# A helical minibinder against a Pasteurellaceae nitrogen regulatory protein homolog

The binder covers a surface of the nitrogen regulatory protein homolog from Pasteurellaceae that combines a glycine-rich loop, an outlying phenylalanine and a hydrophobic helix face beside lysine-bearing strand segments. It is a 72-residue minibinder with three helices and a short C-terminal tail. All structures and binding effects described here are computed, not measured.

Target sequence: MKITELLSPENIRQGVSFSSKKRLFESIAHFVEEQILAEKGEQACFECLFEREKLGNSGLGNGIAMPKAKIPVTVSDKAIAVFMQLDNPIDYDAFDGKPVDLIFALLIPENQCETYIPVLASLIEKLTDKNVLKQLRSAKSADEIWQVFEITDQSETTFEEVKE

Starting binder sequence: SRAIERYRRILARLISDFKDGKESKEKFGKKFDKLLKKVAKRLESSEDEDDDDEEEKEELRSLIIRLFFVIL

Each step makes one or more substitutions in the current lead, the best binder so far, and is judged against it.

## Step 1. F28W/F68N

The pair F28W/F68N is predicted to destabilize the complex. In the starting binder, Phe28 on helix 2 rests against target Leu55, while Phe68 on helix 3 contacts target Gly59, Leu60, Phe95 and Ile124. Tryptophan adds bulk at one site and asparagine removes a ring at the other. The variant has no reliable binding mode, and either change could be responsible.

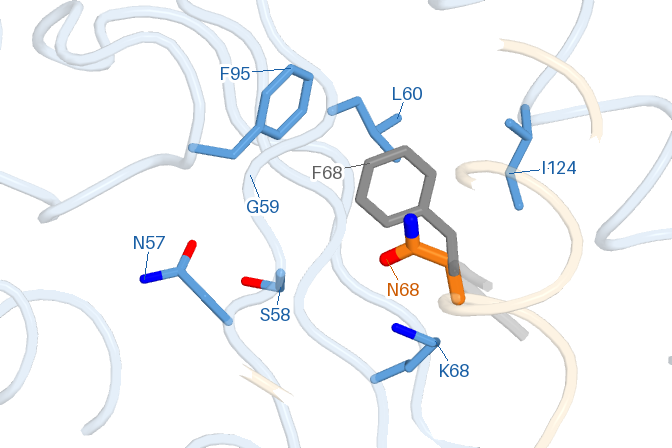
F68N beside target Gly59, Leu60, Phe95 and Ile124, with the old side chain in gray, the new one in orange and target residues in blue. The close-ups each come from a single predicted structure, whose polar contacts are dashed; the text counts only contacts that most of the models share.

## Step 2. F18S

F18S, in helix 1, is also expected to destabilize the complex. Binder Phe18 is among the side chains gathered around target Leu55, and with serine in its place the binder cannot be positioned with confidence. A small polar group probably cannot replace the ring, either in covering the leucine or in supporting the binder's fold.

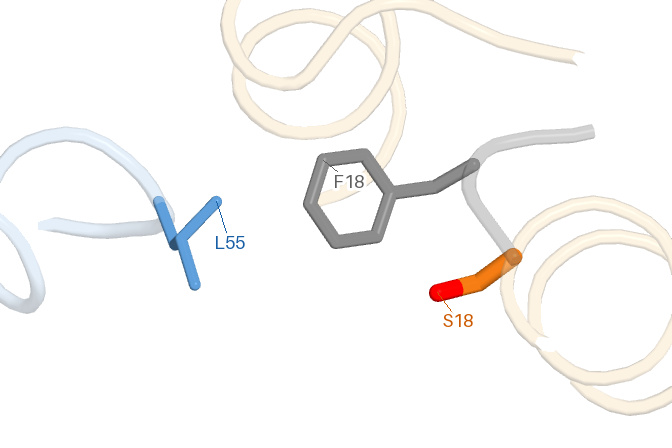
F18S near target Leu55.

## Step 3. F28Y/F68H

Together, F28Y/F68H are predicted to stabilize the complex, and the variant becomes the current lead. Binder Tyr28 keeps the contact with target Leu55. Binder His68 retains target Leu60 and a backbone hydrogen bond to target Lys68, but gives up Gly59, Phe95 and Ile124. In the tail, binder Leu72 shifts its backbone hydrogen bond from target Lys70 to Arg52. A compact polar ring may suit the exposed backbone of the target loop, although the tyrosine could also contribute.

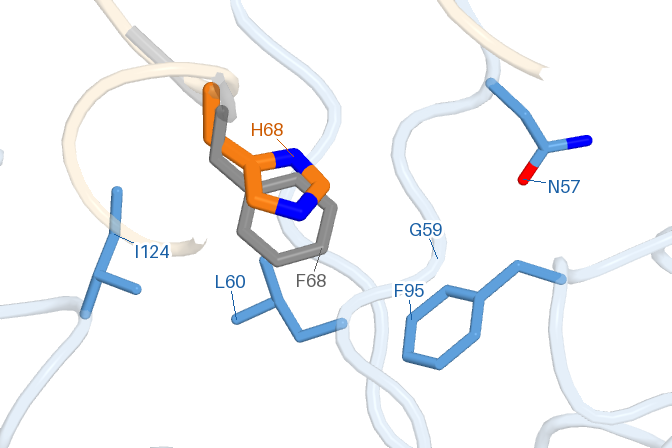
F68H with target Asn57, Gly59, Leu60, Phe95 and Ile124.

## Step 4. G29Q/D33P

With G29Q/D33P, the prediction is strong destabilization. In helix 2 of the current lead, Gly29 grazes target Lys54, Leu55 and Gly56, and Asp33 hydrogen-bonds to the backbone of target Asn57. Glutamine may crowd this close approach, while proline cannot reproduce the aspartate's bond and tends to kink a helix. No dependable arrangement of the complex emerges.

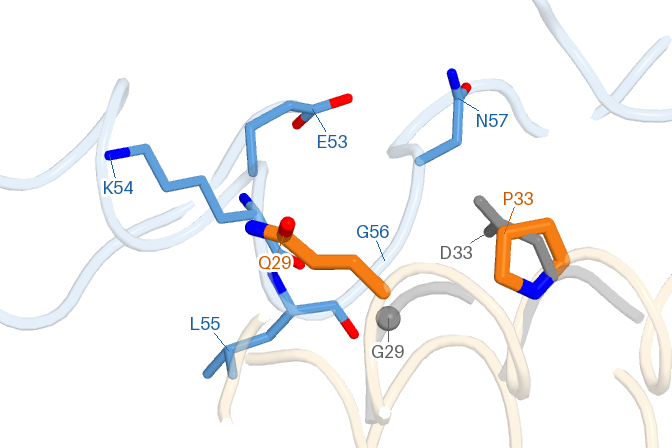
G29Q and D33P, laid onto the earlier design's pose, beside target Lys54, Leu55, Gly56 and Asn57.

## Step 5. G29W/L36I

G29W/L36I is predicted to destabilize the complex severely. Tryptophan puts the largest side chain where the binder had none, facing the target around Leu55. Isoleucine, branched close to the backbone, replaces the binder leucine that lies against target Phe95. The variant's placement is uncertain, and crowding at binder position 29 is a plausible cause.

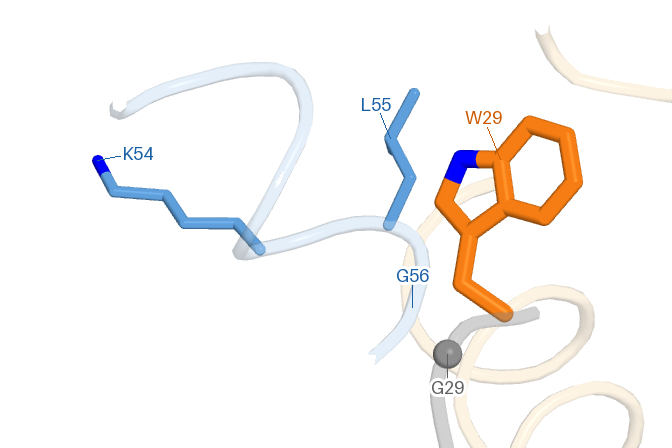
G29W next to target Lys54, Leu55 and Gly56.

## Step 6. I71R/L72A

Substituting the tail with I71R/L72A brings a large predicted destabilization. Both original binder residues form backbone hydrogen bonds to target Arg52, and Leu72 also nestles among target Lys68, Lys70, Ile108, Cys113 and Leu120. Alanine would leave much of that pocket empty, and arginine brings positive charge to a basic neighborhood. Either could explain why the variant finds no convincing position.

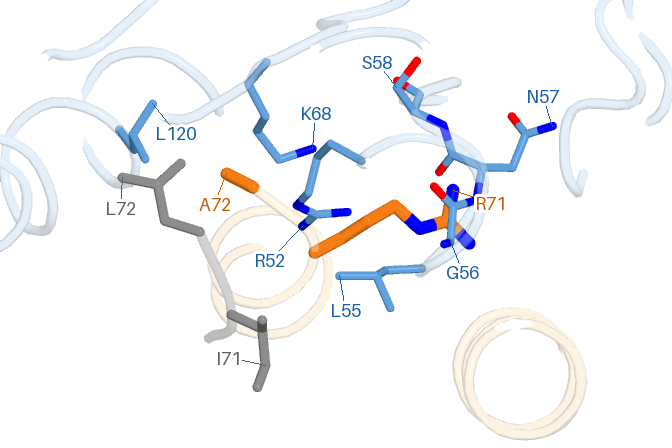
I71R and L72A, laid onto the earlier design's pose, near target Arg52, Lys68 and Leu120.

## Step 7. L14I/L72I

The exchange of leucine for its isomer in L14I/L72I is predicted to destabilize the complex. Binder position 14, in helix 1, has no lasting target contact in either form. Binder Ile72 still reaches target Ile108, Cys113 and Leu120, but loses Lys68, Lys70 and the hydrogen bond to Arg52. The pocket appears sensitive to shape, though an effect of Ile14 on the fold cannot be excluded.

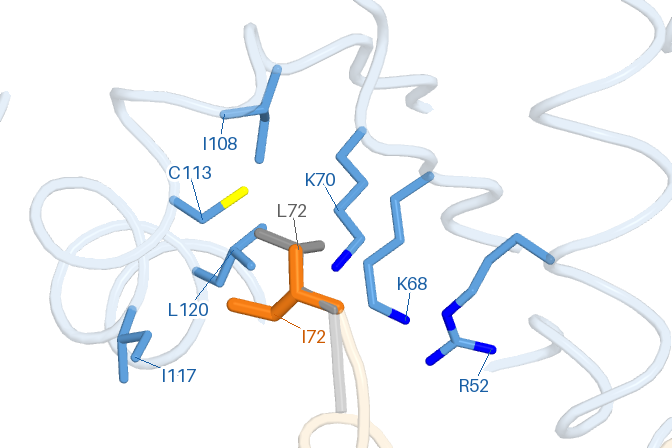
L72I among target Arg52, Lys68, Lys70, Ile108, Cys113 and Leu120.

## Step 8. K37R/F69G

K37R/F69G is predicted to stabilize the complex and is carried forward. On binder helix 2, Arg37 keeps the lysine's packing against target Phe95 and adds a hydrogen bond to that residue's backbone. On binder helix 3, Phe69 had lain across target Ile117, Leu120, Ala121 and Ile124, a face that glycine only brushes. Binder Asp33 also loses its bond to target Asn57. The arginine's bond may outweigh these losses, or removing the ring may ease the fit; the pair does not distinguish the two.

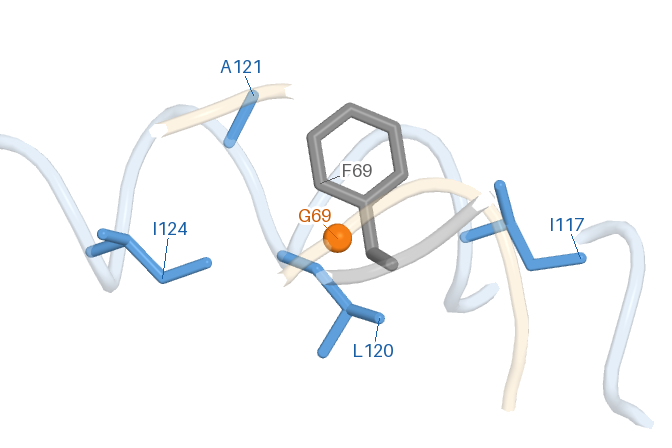
F69G facing target Ile117, Leu120, Ala121 and Ile124.

## Step 9. L67A

Predicted stability rises with L67A, which joins the current lead. Neither residue at this helix 3 position makes a steady target contact, so the effect is presumably indirect. Binder Asp33 regains its bond to target Asn57 and binder Ile64 meets target Phe95, although binder Arg61 approaches the like-charged target Lys130. The smaller side chain may let the helices settle differently.

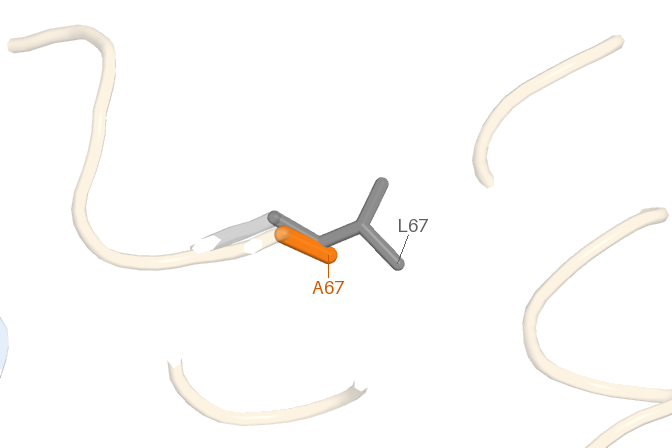
L67A, with no target residue close enough to be drawn.

## Step 10. L36A

L36A leaves the predicted stability essentially unchanged and is not kept. Binder Ala36 still touches target Phe95, suggesting that leucine's full length is dispensable. Elsewhere, binder Phe18 and Tyr28 lose target Leu55, and binder Phe32 loses target Gly56. New contacts may compensate: binder Glu26 meets Leu55, and binder Arg37 bonds to the backbone of target Asp93.

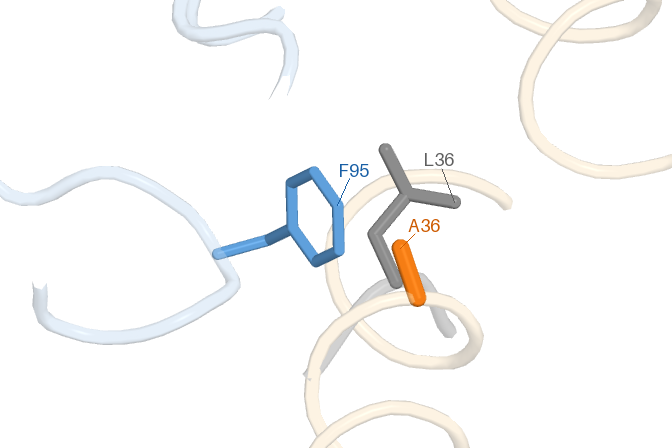
L36A beside target Phe95.

## Step 11. R37F/H68Y

For R37F/H68Y, the complex is predicted to be greatly destabilized. In the current lead, Arg37 lies against target Phe95 and forms a salt bridge with target Asp93, which phenylalanine cannot do. Binder His68 fits against target Ser58 and Leu60 and hydrogen-bonds to the backbone of Gly59, a geometry the longer tyrosine is unlikely to match. The variant has no well-defined binding mode to tell these effects apart.

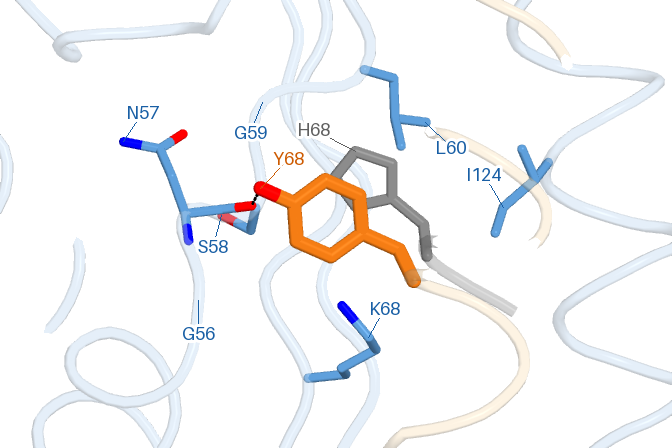
H68Y beside target Asn57, Ser58, Gly59 and Leu60.

## Step 12. H68Q

On its own, H68Q is predicted to destabilize the complex. Binder Gln68 preserves the hydrogen bond to target Gly59 and the contact with Leu60, but no longer presses on Ser58. A salt bridge gained between binder Lys25 and target Glu51 does not make up the difference. Hydrogen bonding alone thus seems insufficient, and histidine's flat, rigid ring probably fits the loop more closely.

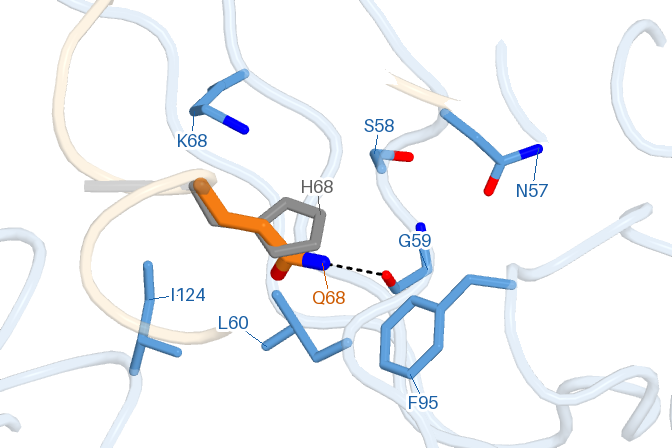
H68Q with target Ser58, Gly59 and Leu60.

## Step 13. K25R/G29F

Destabilization is the predicted result of K25R/G29F. Binder Lys25 had rested on target Leu55, whereas Arg25 sits near the positive charges of target Arg52 and Lys70. Binder Phe29 contacts target Arg52, Leu55 and Gly56, but binder Phe18, Tyr28 and Phe32 all lose their hold on that region. The new ring seems to displace existing packing, and charge repulsion may add to the cost.

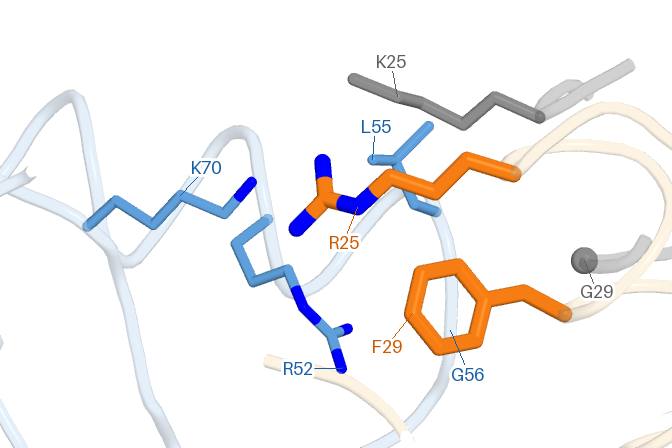
K25R and G29F near target Arg52, Leu55, Gly56 and Lys70, with the old binder laid onto the new pose.

## Step 14. A40G/S46V

A40G/S46V is expected to stabilize the complex and gives a new current lead. Both sites lie in binder helix 2. Ala40 had contacted target Phe95 and Asp96, while glycine only skims Phe95, and position 46 stays clear of the target as either serine or valine. These contacts do not explain the gain.

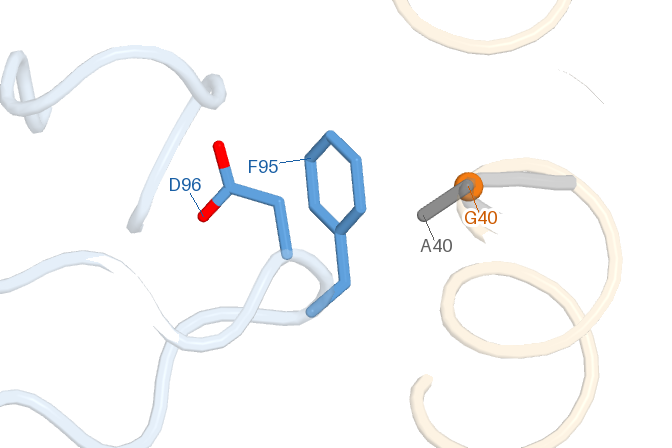
A40G near target Phe95 and Asp96.

## Step 15. I65N/H68N

Introducing I65N/H68N into helix 3 is predicted to destabilize the complex markedly. Binder Ile65 had packed against target Ala121, Ile124 and Glu125; Asn65 leaves that helix for target Leu60 and Phe95. Binder Asn68 moves to hydrogen-bond with target Arg52, Gly56 and Asn57. Binder Phe18, Asp33 and Arg37 also lose contacts. The new polar bonds apparently repay little of the lost packing.

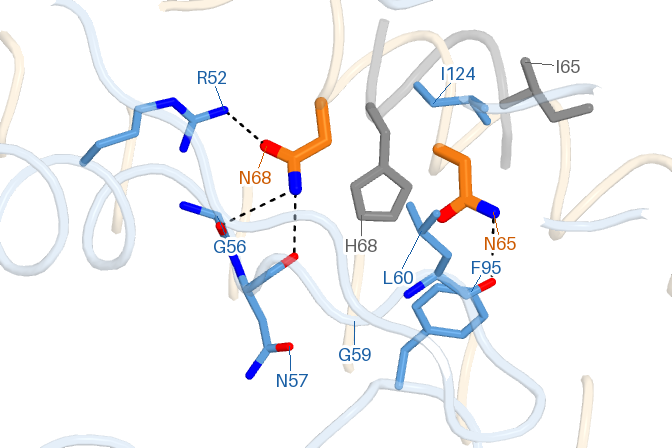
I65N and H68N with target Arg52, Gly56, Asn57, Leu60, Phe95 and Ile124.

## Step 16. L36V/L72F

L36V/L72F is predicted to make the complex less stable. Binder Val36 still meets target Phe95, and binder Phe72 keeps all of the leucine's partners while adding target Tyr116. The contacts give no clear reason for the decline. The ring may fit the pocket awkwardly, or valine may weaken helix 2, since it favors helices less than leucine or alanine does.

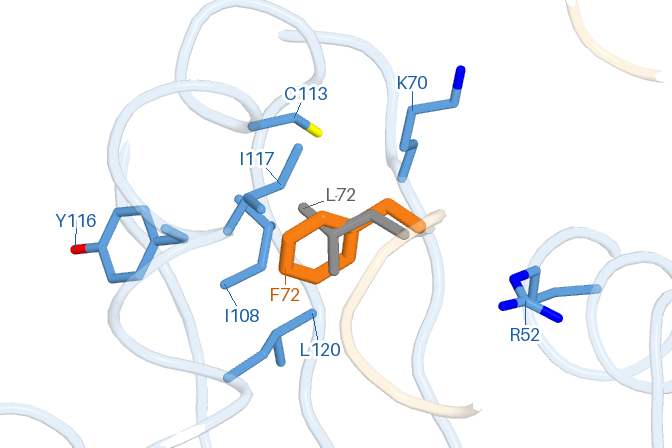
L72F among target Lys70, Ile108, Cys113, Tyr116, Ile117 and Leu120.

## Step 17. G29T/H68K

A large destabilization is predicted for G29T/H68K. Binder Thr29 contacts target Leu55, but the binder shifts, and its Phe18, Lys25 and Tyr28 all lose that residue. Binder Lys68 bonds to the backbone of target Asn57 and Gly59, yet lacks histidine's packing on Ser58. As with phenylalanine, a side chain at binder position 29 may push its neighbors away, although the lysine could share the blame.

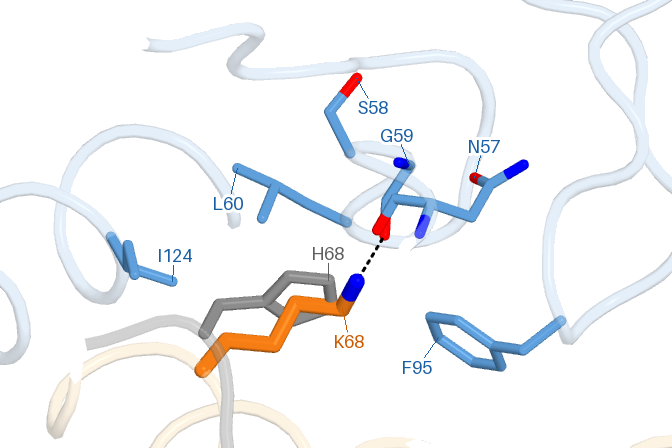
H68K beside target Asn57, Ser58, Gly59 and Leu60.

## Step 18. L36Q/L72I

The combination L36Q/L72I is predicted to destabilize the complex substantially. Binder Gln36 keeps target Phe95 and adds a hydrogen bond to the backbone of Asn57. Binder Ile72 gains target Tyr116 but loses Lys68 and Leu120. Binder Arg37 also leaves target Phe95, and binder His68 loses its bond to target Gly59. A poorer tail fit would agree with step 7, but the glutamine may disturb the interface too.

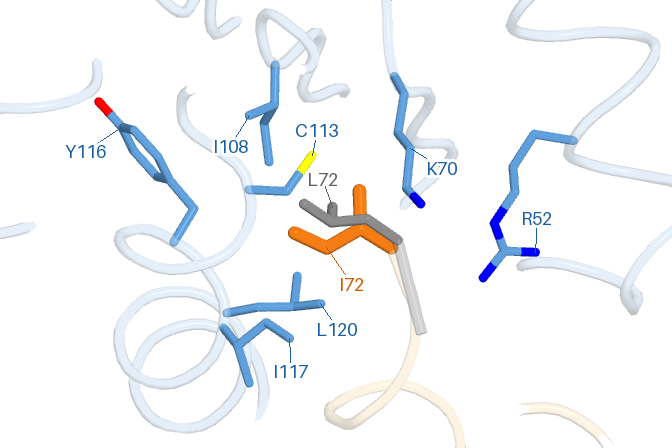
L72I among target Lys70, Ile108, Cys113, Tyr116, Ile117 and Leu120.

## Step 19. Y28L/F32S

With Y28L/F32S, predicted stability falls sharply. In the current lead, Tyr28 lies against target Leu55 and Phe32 covers target Gly56. Leucine and serine remove both rings from helix 2, and no credible binding mode remains. Broad aromatic faces probably suit this stretch, where glycine leaves the target backbone exposed.

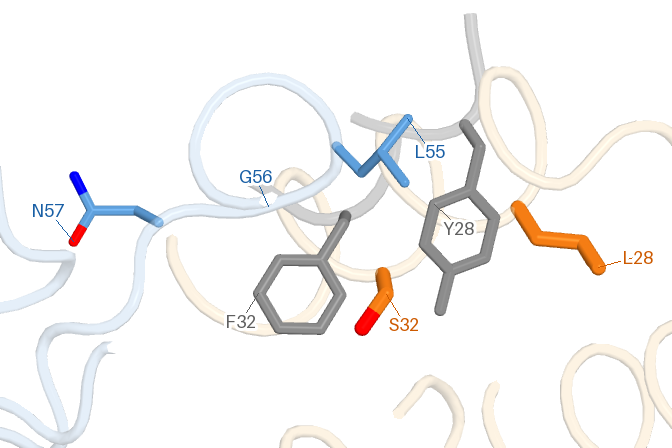
Y28L and F32S near target Leu55, Gly56 and Asn57.

## What the target asks of a binder

The best design is the lead from step 14, carrying F28Y/K37R/A40G/S46V/L67A/F68H/F69G. It has a confidently modelled interface and is predicted to form a much more stable complex than the starting binder.

Final binder sequence: SRAIERYRRILARLISDFKDGKESKEKYGKKFDKLLRKVGKRLESVEDEDDDDEEEKEELRSLIIRAHGVIL

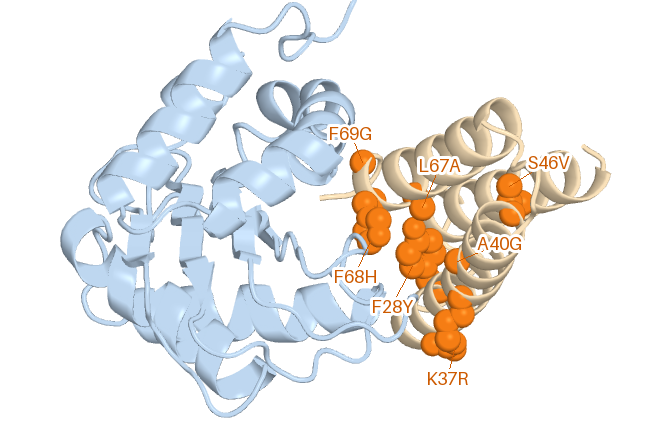
The whole final complex, with the target in pale blue, the binder in pale orange and side chains that differ from the start as orange spheres.

The predictions favor aromatic residues at binder positions 18, 28 and 32 around target Leu55 and Gly56, with glycine at 29 allowing a close approach. Binder Lys25 pairs with target Glu51, and binder Asp33 bonds to the backbone of target Asn57. Target Phe95 is met by binder Leu36, Arg37 and Ile64, with alanine tolerated at 36. On binder helix 3, the favored residues are hydrophobic Ile65 against the target helix and His68, which both packs on the target loop and hydrogen-bonds to it. In the tail, they are Ile71 and Leu72, whose backbones bond to target Arg52, with the leucine filling the pocket by target Ile108 and Leu120.

The predictions argue against side chains at binder position 29, proline at 33, loss of the rings at 18, 28 and 32, and replacement of His68 or Leu72, although most of this evidence comes from paired substitutions. Extra contact is not always an advantage: the best predicted binder has smaller residues than the start at positions 40, 67 and 69.